The target is ferrous iron transport protein A from Clostridia.

Target sequence (residues cited without a prefix): MRHIEKECTLNRLANGESGVVERIELTGRTKRRLIEMGITPGTQVYVRKRAPLGDPIEIMLRGYTLTIRGEDAMHIHVKGGDR

Starting antibody Fv (heavy chain H:, light chain L:, each numbered sequentially): VH: DVQLQESGPSLVKPSQTLSLTCSVTGDSSTFPAWSWIRKFPGNRLEYMGFVTYEGNAAYNPSLKSRISITRDTSKNQYYLDLNSVTTEDTATYYCANGLLDYWGQGTLVTVSA VL: DIVLTQSPATLSVTPGNSVSLSCRASQSVIDYLHWYQQKSHESPRLLIKYASTRASGIPSRFSGSGSGTDFTLSINSVETEDFGMYFCQQGINVLLTFGGGTKLEIK

Co-folded model of the target and the binder:
Amino acid sequence: MRHIEKECTLNRLANGESGVVERIELTGRTKRRLIEMGITPGTQVYVRKRAPLGDPIEIMLRGYTLTIRGEDAMHIHVKGGDR
Amino acid sequence: DVQLQESGPSLVKPSQTLSLTCSVTGDSSTFPAWSWIRKFPGNRLEYMGFVTYEGNAAYNPSLKSRISITRDTSKNQYYLDLNSVTTEDTATYYCANGLLDYWGQGTLVTVSA
Amino acid sequence: DIVLTQSPATLSVTPGNSVSLSCRASQSVIDYLHWYQQKSHESPRLLIKYASTRASGIPSRFSGSGSGTDFTLSINSVETEDFGMYFCQQGINVLLTFGGGTKLEIK
């Protein structure tokens, strides 16, 4: 598993890269939905497949796989991490 | 915001190659890919394919090996080539960004003897 | 290919009345389903993204619902500027596909 060296947003991770969620710069229902899906600060996320058009983005976290929108991923900040 | 504009011939003869250019202006630095779409008479839309900023392309299987989508990043231009056209290729051709948020104005191409 | 089937093909409505347009996908697209409006001699205009999110600048009389395979575009109190073609489009994979369209016309 490859991890990033610097902070970026989740939509910037390439296939096979991982990072640790630092913060979610969204509010309201969208943020709540992401948290309910398990996307929370401290969670390690691994990008399995990022579609070349910009979404969907298929990620693995907490032992399961889910897809997220490019527009949501651009507000999920990640930083280097390995686990 | 970005602006897209298609340019190229409006009339092409059967068996020739249809070649179109998409010129992009404005802030396009965050877009990973660019797409071509066409609308046939009768209002049917067909996604033709895309090219990424890095130059990787993929195409609608219905167009098989007749299609090529390329780019010149120094000119911020994206190109569609469609070989061996027939009258069934008569359509309005659009370029758009990869997720189809922004569309060009469209250009009608008629394939006629 | 993921086939999107829109119904009805034509919908005649008197301005002021409300309508619903259907889009059914041949397999799940989750919520990667978008709606476009295209008036005569214009390019398609994004109305609804991700099944239910209005694009910027779209009036609140437009709303979208659904997930998986069954999707609906609703127009509350149709205005004369709303007549034209409406298309759904799926983006779950890179082979994007469009529905056949619904023509909204004055009754």

All structures and binding outcomes here are predictions, with no experimental measurement behind them.

Round 1 compares H:p.Leu99Phe/L:p.Leu96Glu with the reference, initially the starting design; the computed outcome is negative for binding. H:Leu99 in CDR-H3 and L:Leu96 in CDR-L3 both pack against target Leu53, and H:Leu99 also meets Asp55. The variant cannot be placed reliably, so its contacts are unknown. A bulkier ring and a charge beside a hydrophobic side chain are both plausible liabilities.

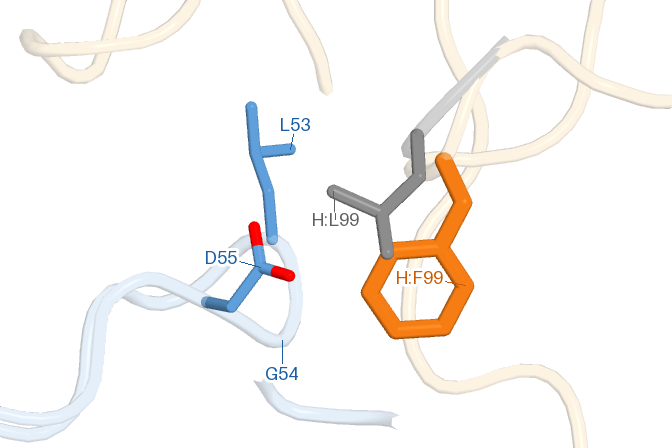
H:p.Leu99Phe overlaid on the reference pose near Leu53 and Asp55, with old side chains gray, new ones orange and target residues blue. Here and below, any dashes link polar atoms that lie close in one sampled model; some don't hold up in repeat predictions, and the text doesn't count them.

In round 2, owing to L:p.Lys49Ile/L:p.Tyr50Arg, the complex is predicted to weaken. Framework L:Lys49 forms a salt bridge with Glu71, while L:Tyr50 in CDR-L2 hydrogen-bonds to Asp55 and packs against Asp55, Arg69 and Glu71. No dependable pose emerges. Arginine could in principle pair with the acids, but it replaces a flat ring with a positive charge beside Arg69.

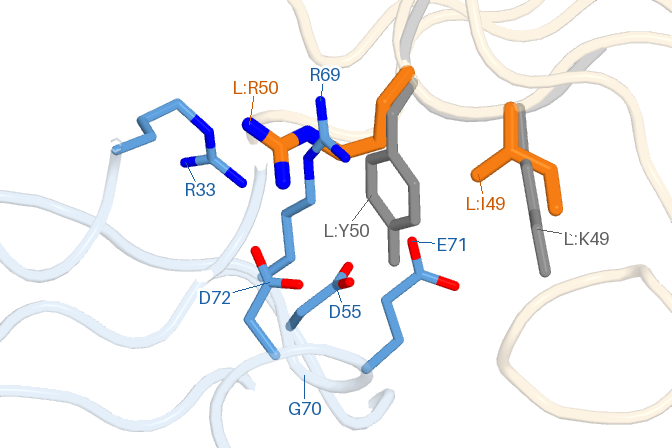
L:p.Lys49Ile/L:p.Tyr50Arg on the reference pose, near Asp55, Arg69 and Glu71.

For round 3, H:p.Gly98Tyr/L:p.Tyr50Thr/L:p.Gly91Ser, the predicted outcome is a loss of affinity. The two CDR3 glycines only graze the target, H:Gly98 at Leu53 and L:Gly91 at Asp55 and Pro56. The binding mode becomes uncertain. Added side chains may crowd this target loop, and threonine is probably too short to replace the tyrosine.

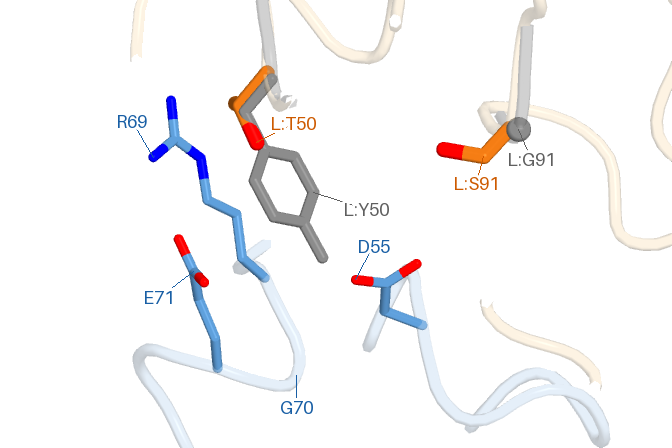
L:p.Tyr50Thr/L:p.Gly91Ser on the reference pose, near Asp55, Arg69 and Glu71.

The round 4 variant, L:p.Tyr32Phe/L:p.Gly91Glu, shows poorer predicted binding. L:Tyr32 in CDR-L1 rests on Asp55, Pro56 and Arg69 and hydrogen-bonds to the backbone of Ile68 and Arg69. Phenylalanine lacks the hydroxyl, and glutamate brings a negative charge toward Asp55. Either could explain why the variant has no credible placement.

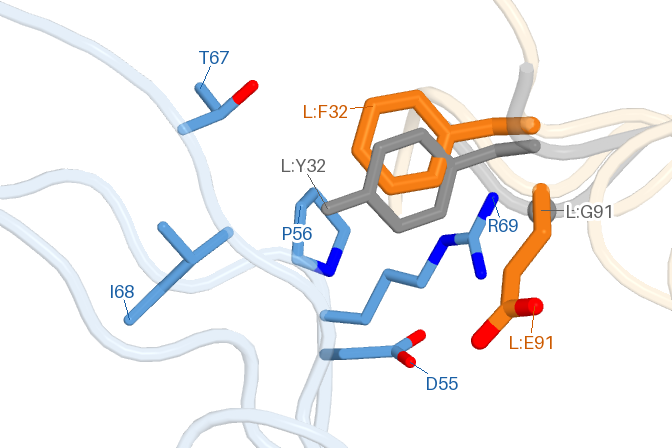
L:p.Tyr32Phe/L:p.Gly91Glu on the reference pose, near Asp55, Pro56, Ile68 and Arg69.

Round 5 sets H:p.Thr52Leu/L:p.Asp31Gln/L:p.Tyr32Gln against the reference and computes as negative for binding. H:Thr52 in CDR-H2 only brushes Pro52, but L:Asp31 forms a salt bridge with Arg69. The two glutamines remove that charge and the neighbouring ring together, which may be why the pose is unresolved.

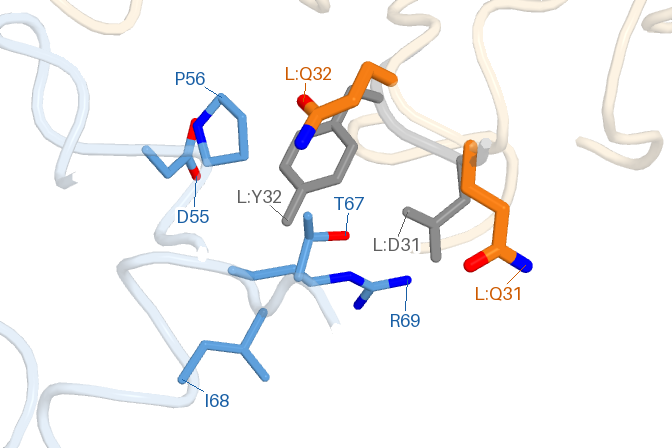
L:p.Asp31Gln/L:p.Tyr32Gln on the reference pose, near Asp55, Pro56 and Arg69.

With L:p.Ile30Ser/L:p.Tyr32Asp in round 6, the modelled complex weakens. L:Ile30 has only marginal contact with Thr67, whereas aspartate at L:32 gives up the ring's packing and sits near the like-charged Asp55. No trustworthy pose results. Three replacements of L:Tyr32 now point to a preference for tyrosine, although none is tested alone.

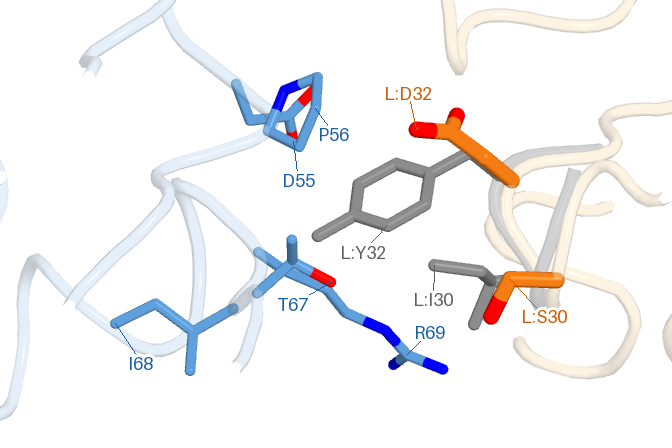
L:p.Ile30Ser/L:p.Tyr32Asp on the reference pose, near Asp55, Pro56, Thr67 and Arg69.

Round 7, H:p.Phe50Trp/H:p.Leu99Val/L:p.Val94Phe, gives a predicted loss of affinity. All three original residues pack around Leu53, with H:Phe50 and L:Val94 also covering Pro52. The replacements remain hydrophobic, yet the variant is not docked with any certainty, suggesting that shape matters here as well as hydrophobicity.

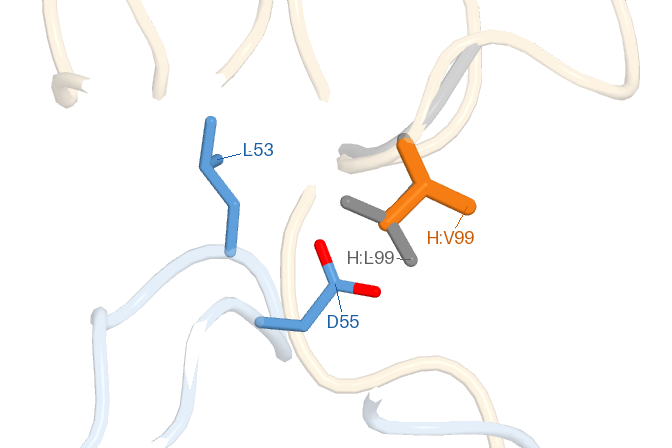
H:p.Leu99Val on the reference pose, beside Leu53 and Asp55.

The round 8 variant, H:p.Thr30Arg/L:p.Val94Ser, shows better predicted binding and becomes the reference. H:Thr30 in CDR-H1 grazes Arg12, and its arginine replacement makes no lasting contact. Serine at L:94 keeps the packing on Leu53 but loses that on Pro52, while L:Lys49 adds packing against Glu71. These contacts do not readily explain the gain.

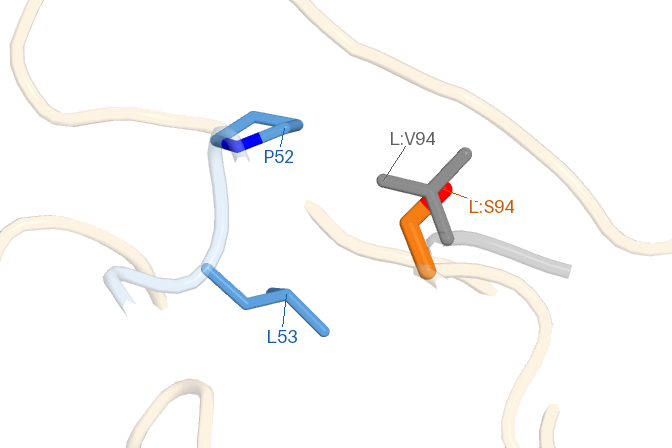
L:p.Val94Ser beside Pro52 and Leu53.

Round 9 tests H:p.Ser35Val/H:p.Gly98Arg against the new reference; the computed outcome is strongly negative for binding. Both small residues lie at the edge of contact with Leu53, and the variant has no well-defined pose. As in round 3, enlarging H:Gly98 may take up space that the target leucine needs.

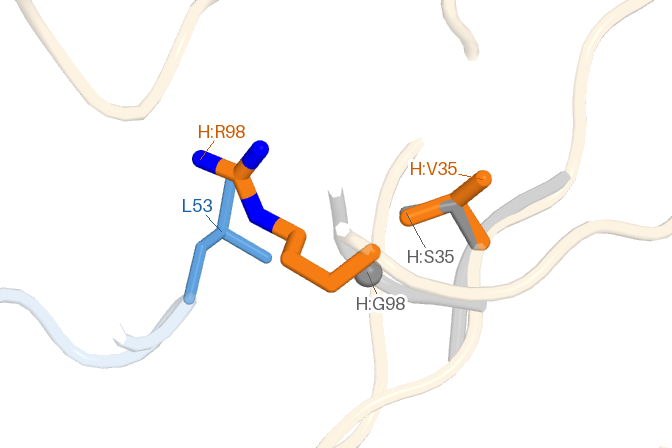
H:p.Ser35Val/H:p.Gly98Arg on the reference pose, around Leu53.

In round 10, owing to L:p.Lys49Tyr/L:p.Ile92Gln, the complex is expected to weaken greatly. L:Lys49 both packs and pairs with Glu71, and L:Ile92 in CDR-L3 lightly touches Pro56. Tyrosine removes the charge and adds bulk, while glutamine adds polarity near the proline. Without a reliable structure, their effects cannot be separated.

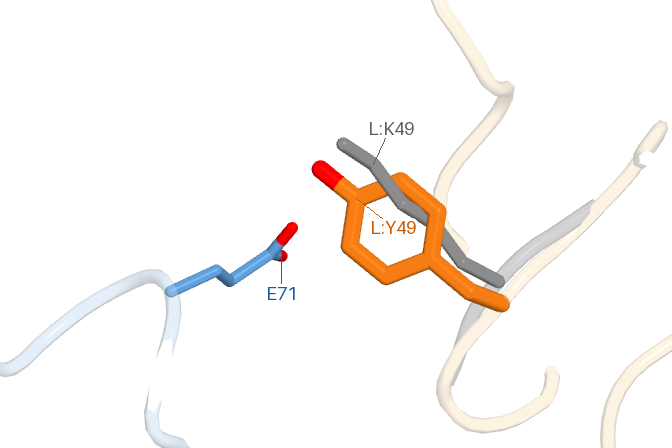
L:p.Lys49Tyr on the reference pose, beside Glu71.

For round 11, H:p.Pro32Leu/H:p.Asp101Gly/L:p.Lys49His, the predicted outcome is a large gain of affinity, and all three edits enter the reference. H:Pro32 in CDR-H1 only skims Pro52, Leu53 and Gly54, whereas leucine packs against Arg50 and Leu53. H:101 has no steady contact before or after. L:His49 packs on Glu71 without a salt bridge, so that bridge appears dispensable.

The previously idle H:Arg30 now packs on Thr9, makes a backbone hydrogen bond to Asn11 and forms a salt bridge with Glu25, while H:Ala33 and L:Ser94 lose their packing on Leu53. Removing the rigid proline may let CDR-H1 settle onto this additional surface, but no edit is isolated.

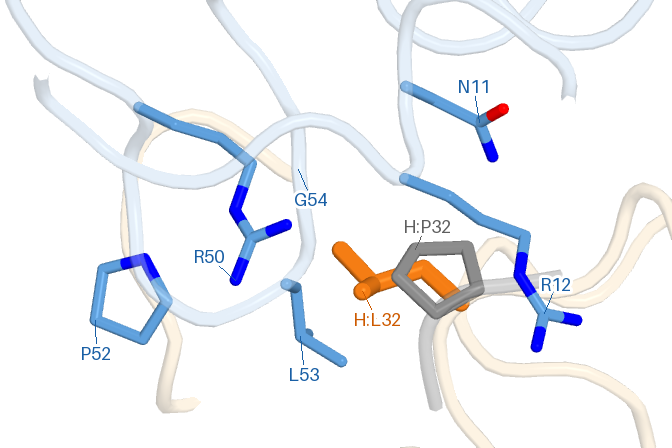
H:p.Pro32Leu near Arg50, Pro52 and Leu53, with the old binder laid onto the new pose.

The round 12 variant, H:p.Phe50Asp/L:p.Tyr50His, shows much poorer predicted binding. H:Phe50 in CDR-H2 covers Pro52 and Leu53, and L:Tyr50 by now also hydrogen-bonds to the Glu71 backbone. The placement turns unreliable. Aspartate is probably ill suited to the nonpolar pair, and histidine may lack tyrosine's reach.

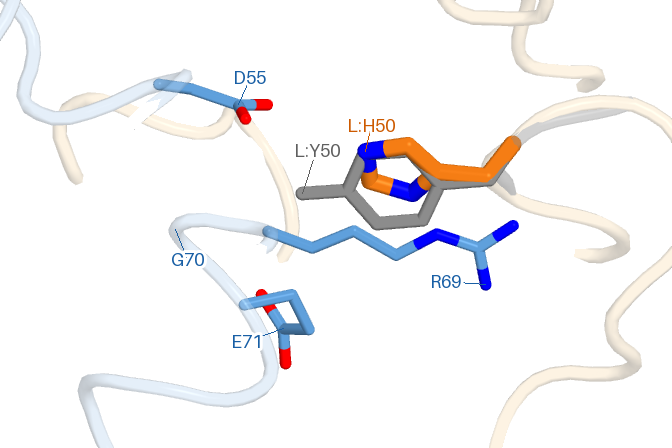
L:p.Tyr50His on the reference pose, near Asp55, Arg69 and Glu71.

Round 13 changes the same positions with H:p.Phe50Met/L:p.Tyr50Glu and computes as strongly negative for binding, again without a convincing pose. Methionine is nonpolar but lacks the flat ring that covers Pro52 and Leu53, and glutamate lands near two acids, Asp55 and Glu71. Both original aromatics appear preferred, though every replacement comes with other edits.

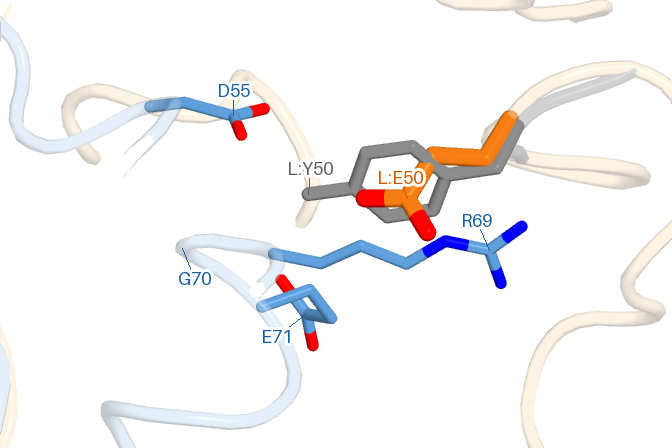
L:p.Tyr50Glu on the reference pose, near Asp55, Arg69 and Glu71.

With the reversions H:p.Arg30Thr/L:p.His49Lys in round 14, the predicted complex weakens. Threonine keeps the arginine's packing on Thr9 and Met74 and its backbone bond to Asn11, but loses the Glu25 salt bridge and both the packing and hydrogen bond with His75. Lysine restores the Glu71 salt bridge in place of histidine's packing, and L:Thr53 loses a hydrogen bond to Arg69. The recovered bridge evidently does not compensate, and the long, charged H:Arg30 probably contributes in this pose.

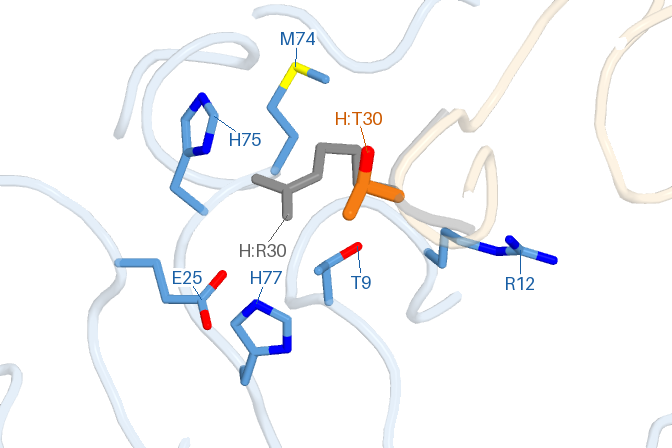
H:p.Arg30Thr near Thr9, Glu25, Met74 and His75.

Round 15, H:p.Leu32Asp/L:p.His49Lys, gives a large predicted loss of affinity. The reference packs H:Leu32 on Arg50 and Leu53 and L:His49 on Glu71; the variant's pose is undetermined. Since the same lysine leaves a defined complex in round 14, aspartate is the likelier cause. Despite the nearby Arg50, this position seems to favor nonpolar packing over an opposite charge.

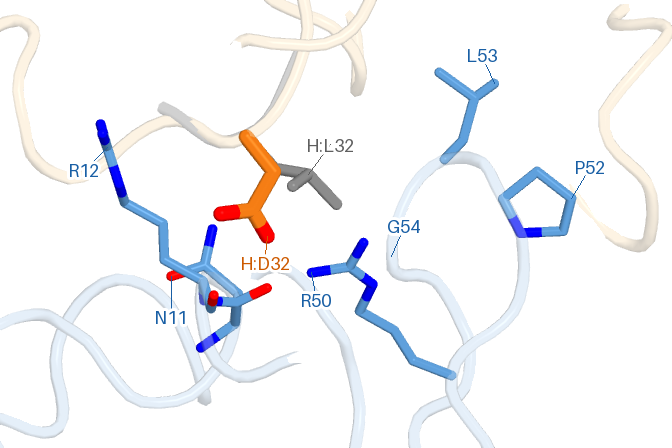
H:p.Leu32Asp on the reference pose, near Arg50, Pro52 and Leu53.

The round 16 variant, H:p.Asn97Ser/L:p.Thr53Asp, shows better predicted binding and replaces the reference. H:Asn97 in CDR-H3 brushes Met74, and serine makes no persistent contact. In CDR-L2, the hydrogen bond from L:Thr53 to Arg69 becomes a salt bridge, and elsewhere L:Ser94 gains a hydrogen bond to the Leu53 backbone. A second carboxylate on Arg69, alongside L:Asp31, is a plausible source of the gain, though the edits are not separated.

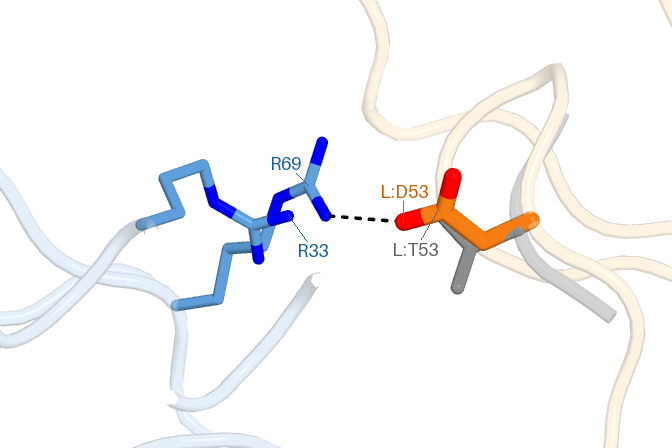
L:p.Thr53Asp with Arg33 and Arg69.

This is the best design overall, with a confidently modelled interface and far better predicted binding than the start. It carries H:p.Thr30Arg/H:p.Pro32Leu/H:p.Asn97Ser/H:p.Asp101Gly and L:p.Lys49His/L:p.Thr53Asp/L:p.Val94Ser.

Final sequences: VH: DVQLQESGPSLVKPSQTLSLTCSVTGDSSRFLAWSWIRKFPGNRLEYMGFVTYEGNAAYNPSLKSRISITRDTSKNQYYLDLNSVTTEDTATYYCASGLLGYWGQGTLVTVSA VL: DIVLTQSPATLSVTPGNSVSLSCRASQSVIDYLHWYQQKSHESPRLLIHYASDRASGIPSRFSGSGSGTDFTLSINSVETEDFGMYFCQQGINSLLTFGGGTKLEIK

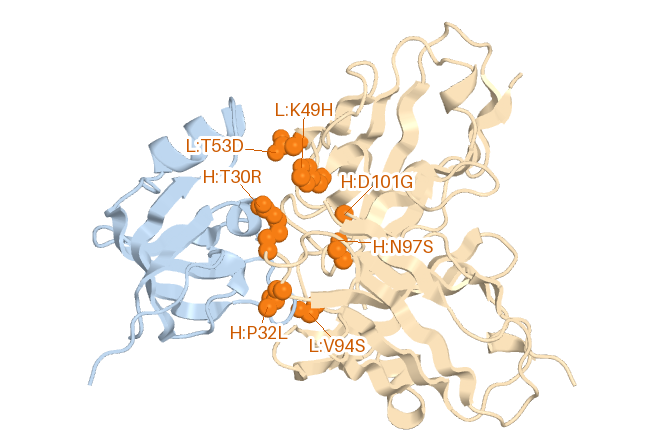
The final complex, target pale blue and binder pale orange, with side chains that differ from the start as orange spheres.

The predictions favor a closely fitted hydrophobic pocket for the target's Pro52–Leu53 loop, built from H:Phe50, H:Leu99 and L:Leu96, with a small polar L:Ser94 bonding to the loop's backbone. They favor tyrosines at L:32 and L:50 around Asp55, acids at L:31 and L:53 for Arg69, and histidine packing on Glu71 at L:49. In CDR-H1 they favor a long cationic H:Arg30 reaching Glu25 and His75, and a nonpolar H:Leu32 against Arg50, which also pairs with H:Glu54. Target Arg12 is held by H:Tyr53 and the CDR-H1 backbone.

They disfavor charge or altered bulk in the Leu53 pocket, side chains in place of H:Gly98 or L:Gly91, an acid at H:32, and loss of either light-chain tyrosine. Because every round combines edits, each single-position preference remains an inference.